Engineer: Which surface does the binder cover on this target, a bacterial four helix bundle protein?

Target sequence: MKLTRFEEIEAWQQARKLVGLIYETIRSNGSFQKDFRLINQLQAAAVSAMSNIAEGFTRRSSKEFTQFLFISKSSAAEVQSQLYVALDQNYITPQQFEQVYNQAETVSKLTSGFIKYLNGRKTQQPNNPTNSTNSTNPTTPTAPNPLTPRHLYIS

Starting minibinder, 88 residues: GETPEEIKAGYERKVKKVLDNQRGALALFAEDAEDEEFAEKARALHERHREFKEGLSDDVSPEEKREFERLKREFQEVVAEYRALKAQ

Predicted complex (target, then binder):
Amino acid sequence: MKLTRFEEIEAWQQARKLVGLIYETIRSNGSFQKDFRLINQLQAAAVSAMSNIAEGFTRRSSKEFTQFLFISKSSAAEVQSQLYVALDQNYITPQQFEQVYNQAETVSKLTSGFIKYLNGRKTQQPNNPTNSTNSTNPTTPTAPNPLTPRHLYIS
Amino acid sequence: GETPEEIKAGYERKVKKVLDNQRGALALFAEDAEDEEFAEKARALHERHREFKEGLSDDVSPEEKREFERLKREFQEVVAEYRALKAQ
Repeated sequence: MKLTRFEEIEAWQQARKLVGLIYETIRSNGSFQKDFRLINQLQAAAVSAMSNIAEGFTRRSSKEFTQFLFISKSSAAEVQSQLYVALDQNYITPQQFEQVYNQAETVSKLTSGFIKYLNGRKTQQPNNPTNSTNSTNPTTPTAPNPLTPRHLYIS
Repeated sequence: GETPEEIKAGYERKVKKVLDNQRGALALFAEDAEDEEFAEKARALHERHREFKEGLSDDVSPEEKREFERLKREFQEVVAEYRALKAQ
């Protein structure tokens, strides 16, 4: 229901899985491993997708959270763009391409859902925050109950 | 869902998605910034991203790939500067 740590965020969990898939995919091909520039870019983009969700969660406002969610979305799309390079060089199979691409797409959809949720909150009437409506956790259309973060109360 | 061929044909689309998402962050950085020099830097890079996206060829040339890498690097520098300005 409520989030107290970024590890509870579904988008973060799926971004962590994306990082694992990227490292696993690189390990599966020796020629891929020798393309240091490409693997460094891929690994950095995947980690960035994960870490910026966490950083946004720890910020004090929905506005800052949204800024970092856009960075995470950009990084997920960057992974997808670079998978085409890996495919064209025959470093990965079409099956590996699809697997990692779809995982990055899941991250992108979940972060888009968070961005829409945060923007929707800006258009809702401000209510007294002391009204104890702990059920302010709208679900995104793509995730089973992605808990609304209570990240503004972190300390 | 999509076939591997449909996914493979989408490189140029994903380059544009990266640019659009980075522009979204840059616009918010510029709006949030109290430091006018930083805000102007974010707006300038936002404009360069827009111009590059609008001029991008369907077959993304090697020169366009190099500029894309440059824009991504500059974006990371702006993000790092934003973090430093907001440090907690």

Analyst: It covers a mostly helical face, where the target's Phe68, Phe70, Ile71 and Tyr84 lie among polar and charged side chains. The binder meets it with helices 1 and 3. All the structures and binding outcomes we discuss are computed, and none is measured.

Engineer: The starting design is our incumbent, the best so far. What does Gly10Ile/Val18His do to it?

Analyst: That variant is predicted to bind far worse. In the incumbent's helix 1, Gly10 grazes target Tyr84 and Val18 rests against target Ala77 and Glu78. The variant cannot be placed reliably, so its contacts are unknown. Either larger side chain may crowd the interface.

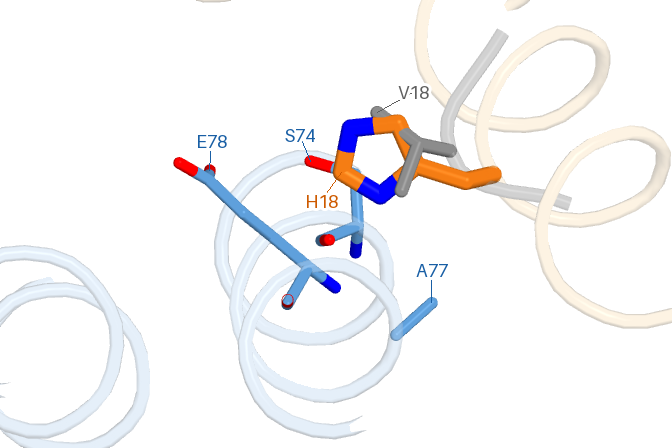
Val18His beside target Ser74, Ala77 and Glu78, with the old side chain gray, the new one orange and target residues blue. These views use one predicted model apiece and draw its polar contacts as dashes; the text goes by what most predictions agree on, which may be fewer bonds.

Engineer: What about Glu69Gln/Lys72His, in helix 3?

Analyst: The pair is computed to be strongly unfavorable, with no dependable pose. In the incumbent, Glu69 hydrogen-bonds to target Gln41 and Lys72 forms a salt bridge with target Glu78. Histidine is shorter than lysine and mostly neutral, so it probably cannot maintain that bridge, though either change could be responsible.

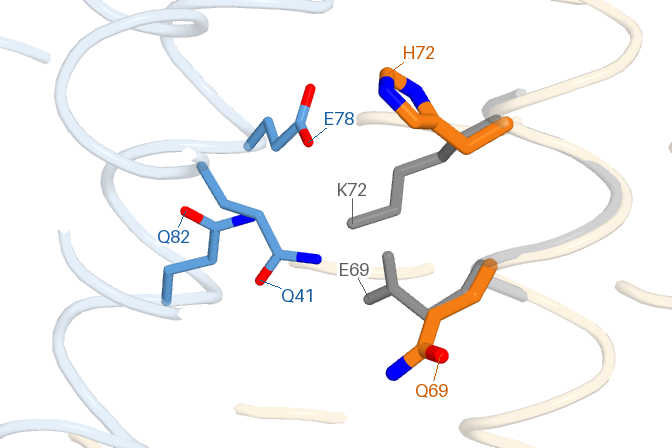
Glu69Gln/Lys72His overlaid on the incumbent's pose, with target Gln41, Glu78 and Gln82.

Engineer: How does Ile7Ala/Phe29Ala fare?

Analyst: It is predicted to bind better and becomes the incumbent. Early in helix 1, Ala7 still touches target Tyr84, but loses the backbone hydrogen bond to it and the contact with target Phe97. At the far end, Ala29 only brushes target Gln67, where Phe29 packed. These thinner contacts don't explain the gain.

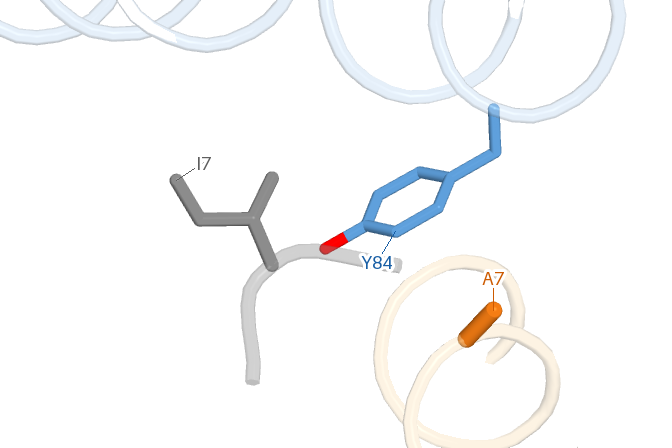
Ile7Ala beside target Tyr84, with the old binder overlaid on the new pose.

Engineer: And Glu2Tyr/Ala29Met?

Analyst: This is computed to be favorable, and both changes carry forward. In the binder's opening loop, Glu2 hardly reached target Tyr84, whereas Tyr2 lies against target Leu87 and Phe97. Met29 restores packing with target Gln67. An aromatic ring plausibly suits that hydrophobic patch better than a carboxylate, but neither change can be credited alone.

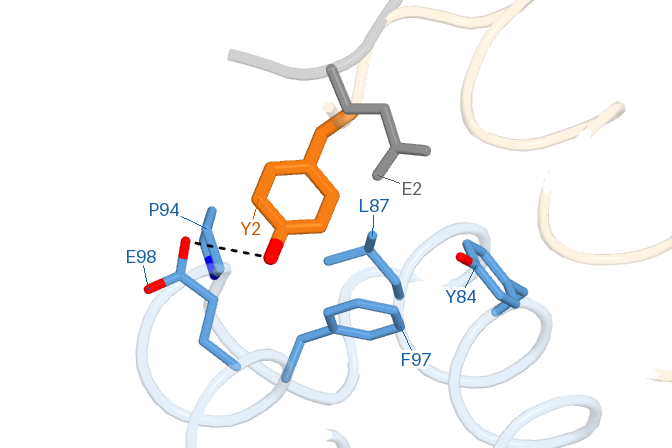
Glu2Tyr with target Tyr84, Leu87, Pro94, Phe97 and Glu98.

Engineer: What happens with Phe75Ile/Tyr82Phe, in helix 3?

Analyst: It is predicted to bind much worse. Position 75 still contacts target Ile71. Phe82 stays against target Gln67 but, lacking a hydroxyl, loses the hydrogen bond to it, and its contact with target Phe68 also goes. Those visible losses need not be the cause, since branched isoleucine may fit position 75 less well than a flat ring.

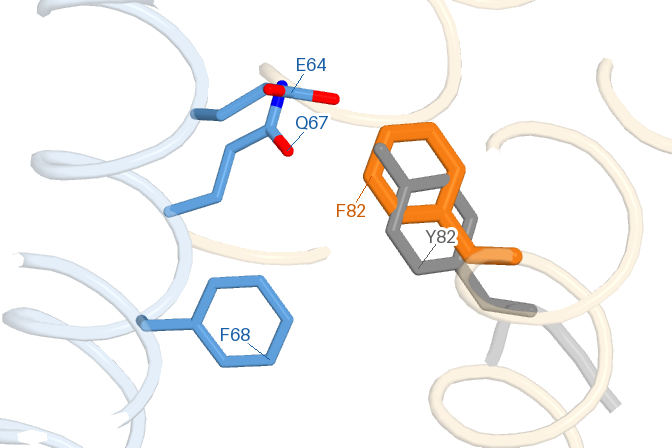
Tyr82Phe with target Glu64, Gln67 and Phe68.

Engineer: How about Leu28Gln/Glu31Gln, late in helix 1?

Analyst: That is computed to be unfavorable. Gln28 keeps leucine's contacts with target Thr66, Gln67 and Phe70, while Gln31 loses a faint touch on target Lys63. Binder Asn21 gains a hydrogen bond to the backbone of target Lys73. The cost may come from partly burying a polar amide where leucine sat.

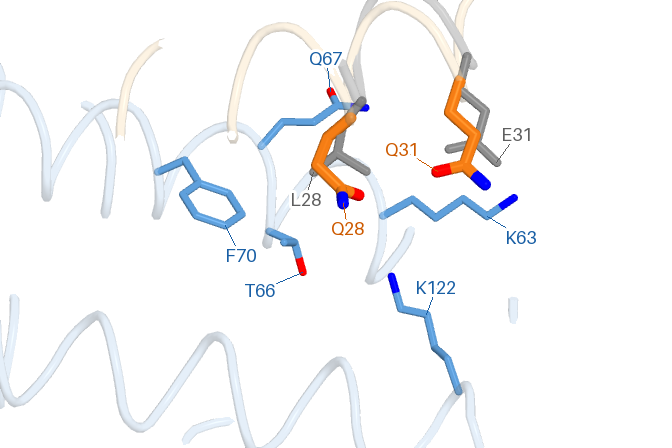
Leu28Gln/Glu31Gln with target Lys63, Thr66, Gln67 and Phe70.

Engineer: What does Arg13Pro/Lys14Phe/Arg83Val give?

Analyst: A variant predicted to bind far worse, with no trustworthy pose. In the incumbent's helix 1, Arg13 skims target Tyr84, and Lys14 bonds with target Gln80 and Glu105. In helix 3, Arg83 hydrogen-bonds to target Asn52 and pairs with target Glu55. Proline may disrupt helix 1, and valine cannot replace arginine's polar contacts, but the effects are inseparable here.

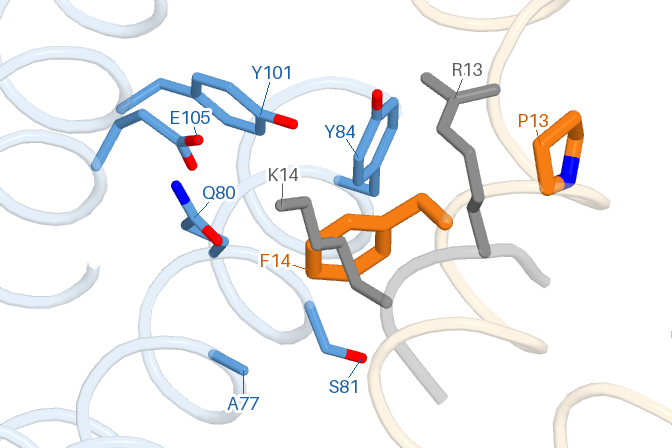
Arg13Pro/Lys14Phe with target Gln80, Ser81, Tyr84, Tyr101 and Glu105.

Engineer: And Ala25Lys/Lys86Arg?

Analyst: It is computed to be highly unfavorable, and its placement is uncertain. Ala25, in helix 1, lightly touches target Gln67, Phe70 and Ile71, while Lys86, in helix 3, forms a salt bridge with target Glu64. Arginine preserves that charge, so a long, charged lysine in alanine's small space seems the likelier problem.

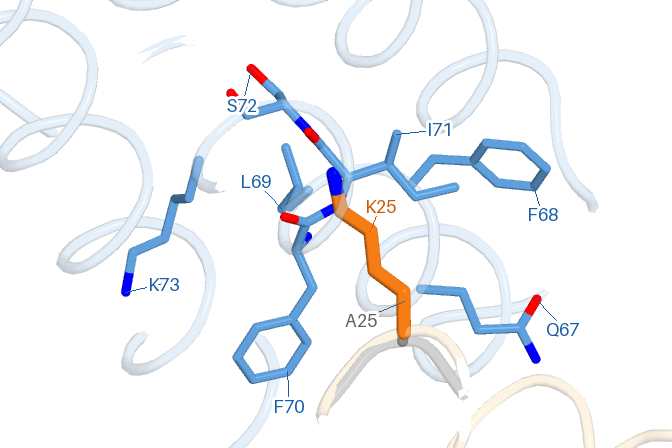
Ala25Lys overlaid on the incumbent's pose, with target residues Gln67 through Lys73.

Engineer: Where does Gly10Ile/Lys72Asn land?

Analyst: It is predicted to bind far worse, and in a different pose. Position 10 now grazes target Glu98 instead of Tyr84, and Asn72 meets target Ser81, with the salt bridge to target Glu78 gone. Added bulk at 10 or lost charge at 72 could each unsettle the original arrangement.

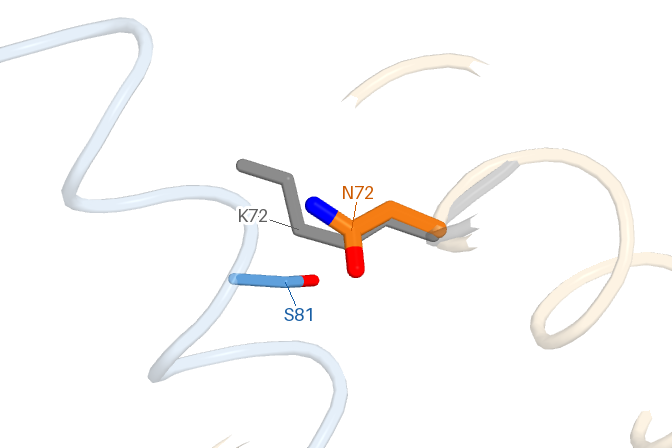
Lys72Asn beside target Ser81, with the old binder overlaid on the new pose.

Engineer: What about Ala7Ile/Lys17Glu/Gly24Glu, all in helix 1?

Analyst: Together they are computed to be favorable, giving a new incumbent. Ile7 returns, reaching target Leu87 and Asp88 as well as Tyr84. Glu24 lies against target Phe70, which glycine scarcely met, and position 17 still just brushes target Ala77. Binder Tyr11 gains contact with target Val85 and binder Arg13 hydrogen-bonds to target Tyr84, while binder Gln22 loses its bond to target Ser74. Broader packing may help, as may replacing a flexible glycine within a helix.

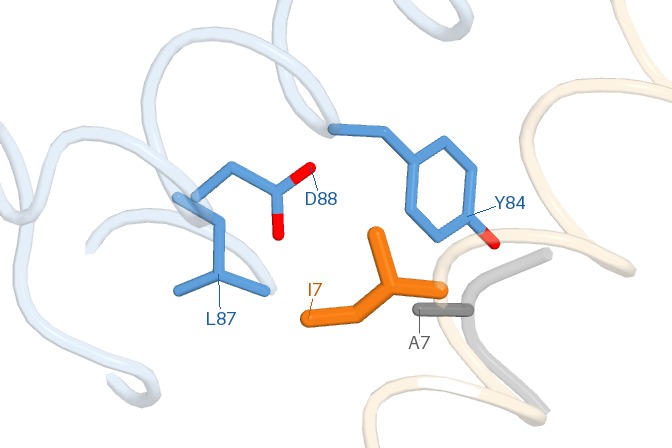
Ala7Ile with target Tyr84, Leu87 and Asp88.

Engineer: How does Gly10Glu/Glu24Asp compare?

Analyst: It is predicted to bind much worse. Asp24 retains contact with target Phe70, and Glu10 now presses on target Tyr84. Some contacts appear mid-helix, but binder Tyr2 loses the packing and hydrogen bond it has with target Glu98 in the incumbent, and binder Ile7 leaves target Leu87. A side chain at 10 may pry that end away, and aspartate is also a poorer helix former.

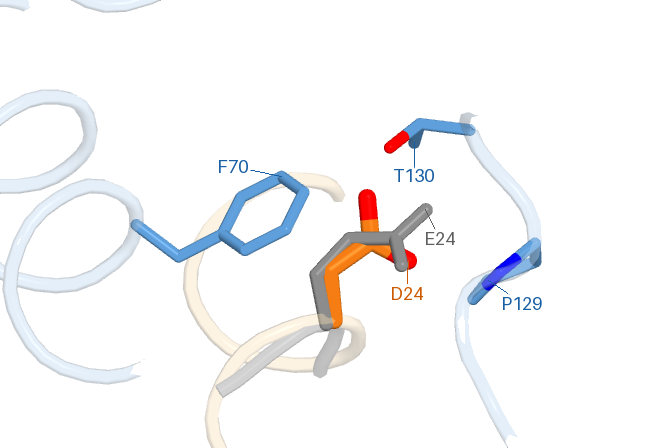
Glu24Asp with target Phe70, Pro129 and Thr130.

Engineer: And Ile7Met/Tyr82Ala?

Analyst: Predicted binding is about the same, so the incumbent stays. Met7 keeps target Tyr84 and Leu87 but not Asp88. Ala82 gives up target Gln67 and Phe68, and binder Tyr11, Arg13 and Leu28 each lose an interaction. Unless methionine compensates, Tyr82 matters less than its contacts suggest, which casts suspicion on Phe75Ile in the earlier pair.

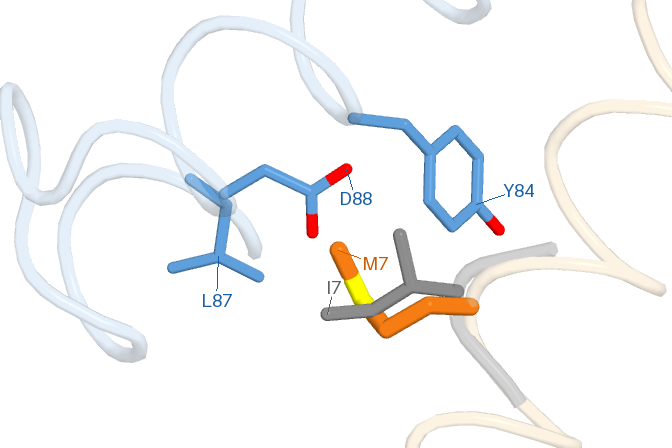
Ile7Met with target Tyr84, Leu87 and Asp88.

Engineer: What comes of Asn21Phe/Ala25Tyr/Tyr82Lys?

Analyst: The combination is computed to be strongly unfavorable and yields no reliable pose. In the incumbent, Asn21 sits against target Lys73 and Ser74, one helical turn from binder Ala25. Two aromatic rings probably overfill this stretch, though lysine in place of Tyr82, beside target Gln67 and Phe68, may contribute.

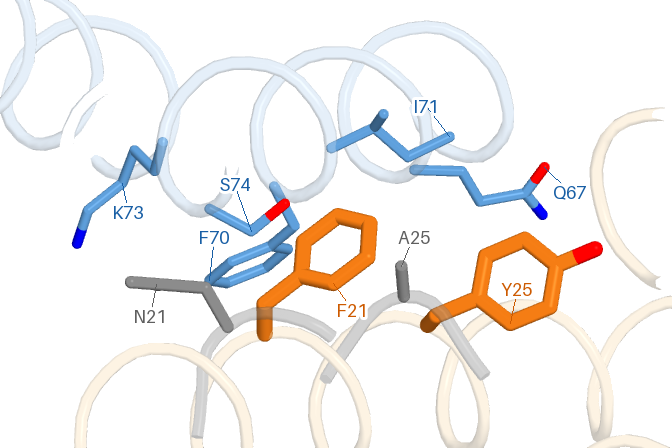
Asn21Phe/Ala25Tyr overlaid on the incumbent's pose, with target Gln67, Phe70, Ile71, Lys73 and Ser74.

Engineer: How about Gly1Ala/Lys86Tyr, at opposite ends of the binder?

Analyst: It is computed to be roughly neutral and isn't kept. Position 1 grazes target Pro94 either way. Tyr86 trades the salt bridge with target Glu64 for a backbone hydrogen bond to target Arg59, and binder Tyr82 picks up a hydrogen bond to that glutamate. The exchanges may cancel.

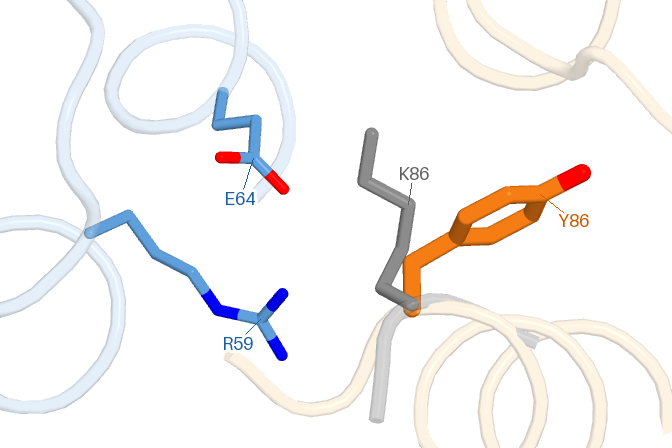
Lys86Tyr with target Arg59 and Glu64.

Engineer: What does Ala25Phe/Arg83His do?

Analyst: That variant is predicted to bind far worse. Phe25 packs against target Gln67, Phe70 and Ile71, but the pose shifts and binder Leu28 loses target Thr66 and Gln67. His83 keeps target Phe68 while losing the bonds to target Asn52 and Glu55. A wedge at 25, the shorter side chain at 83, or both seem to outweigh a new salt bridge between binder Asp32 and target Lys63.

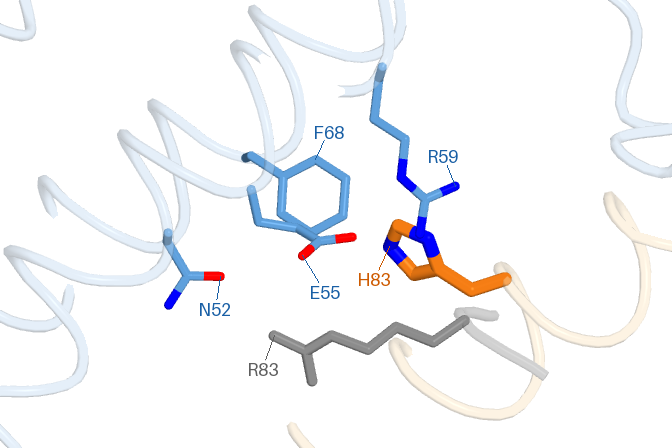
Arg83His with target Asn52, Glu55, Arg59 and Phe68.

Engineer: And Tyr2Trp/Leu28Phe?

Analyst: The pair is computed to be unfavorable. Trp2 keeps target Leu87 and Phe97 but loses target Pro94 and Glu98, including tyrosine's hydrogen bond. Phe28 adds target Lys63 yet loses the backbone bond to target Gln67, and binder Met29 and Lys86 lose packing too. The larger side chains may simply fit less closely.

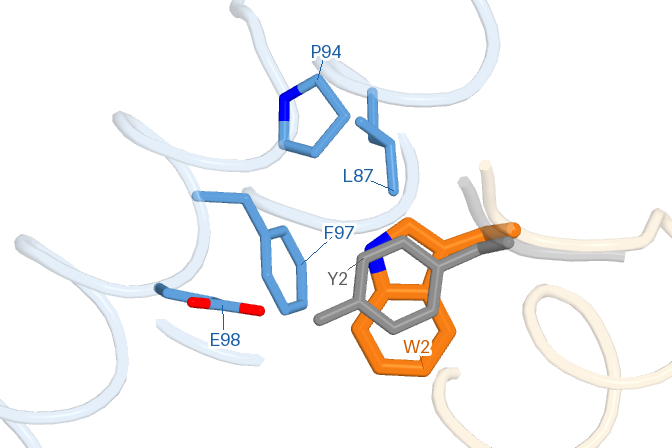
Tyr2Trp with target Leu87, Pro94, Phe97 and Glu98.

Engineer: How does Arg13His/Lys14Ser fare?

Analyst: It is predicted to bind about as well, leaving the incumbent in place. His13 exchanges the hydrogen bond to target Tyr84 for contact with target Asn145. Ser14 still touches target Gln80 and Ser81, but lacks lysine's hydrogen bonds and its salt bridge to target Glu105. Such polar links may add little when water competes for them.

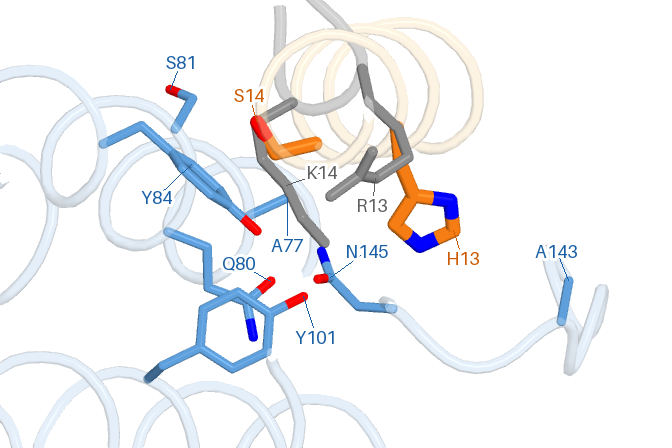
Arg13His/Lys14Ser with target Gln80, Ser81, Tyr84, Tyr101 and Asn145.

Engineer: Which design is best overall?

Analyst: The incumbent, whose net changes are Glu2Tyr/Lys17Glu/Gly24Glu/Phe29Met. It is predicted to bind far better than the start, with a confidently modelled interface.

Its sequence: GYTPEEIKAGYERKVKEVLDNQREALALMAEDAEDEEFAEKARALHERHREFKEGLSDDVSPEEKREFERLKREFQEVVAEYRALKAQ

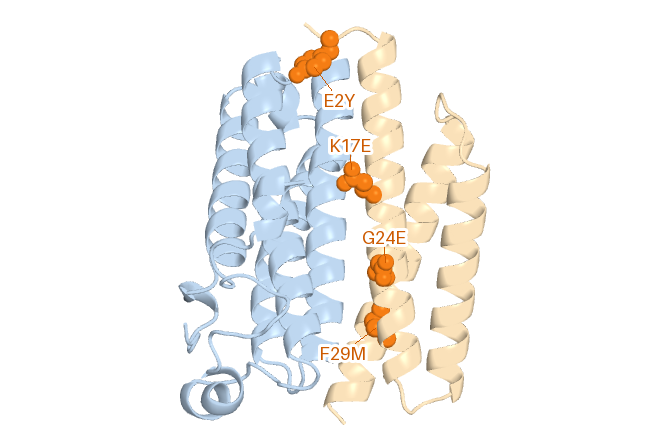
The whole final complex, with the target pale blue, the binder pale orange and side chains that differ from the start as orange spheres.

Engineer: So what does this target want from a binder?

Analyst: Because the changes came in groups, preferences at single positions are inferences. The predictions favor tyrosine at binder position 2, covering target Leu87 and Phe97 and bonding to target Glu98. Along helix 1, they favor a hydrophobic side chain at 7 against target Tyr84, compact Val18 and Asn21, Glu24 and Leu28 against target Phe70, and Met29 against target Gln67.

On helix 3, they favor Glu69 near target Gln41, Phe75 over target Ile71, and long, positive side chains at 72 and 83 to pair with target Glu78 and Glu55. Binder positions 1, 13, 14, 82 and 86 each appear to tolerate at least one replacement.

The predictions argue against proline within helix 1, glutamine or phenylalanine at 28, and removing the charge at 72 or 83. Most consistently, they favor keeping binder Gly10 and Ala25 small, apparently because the helix lies too close to the target there to accept more bulk.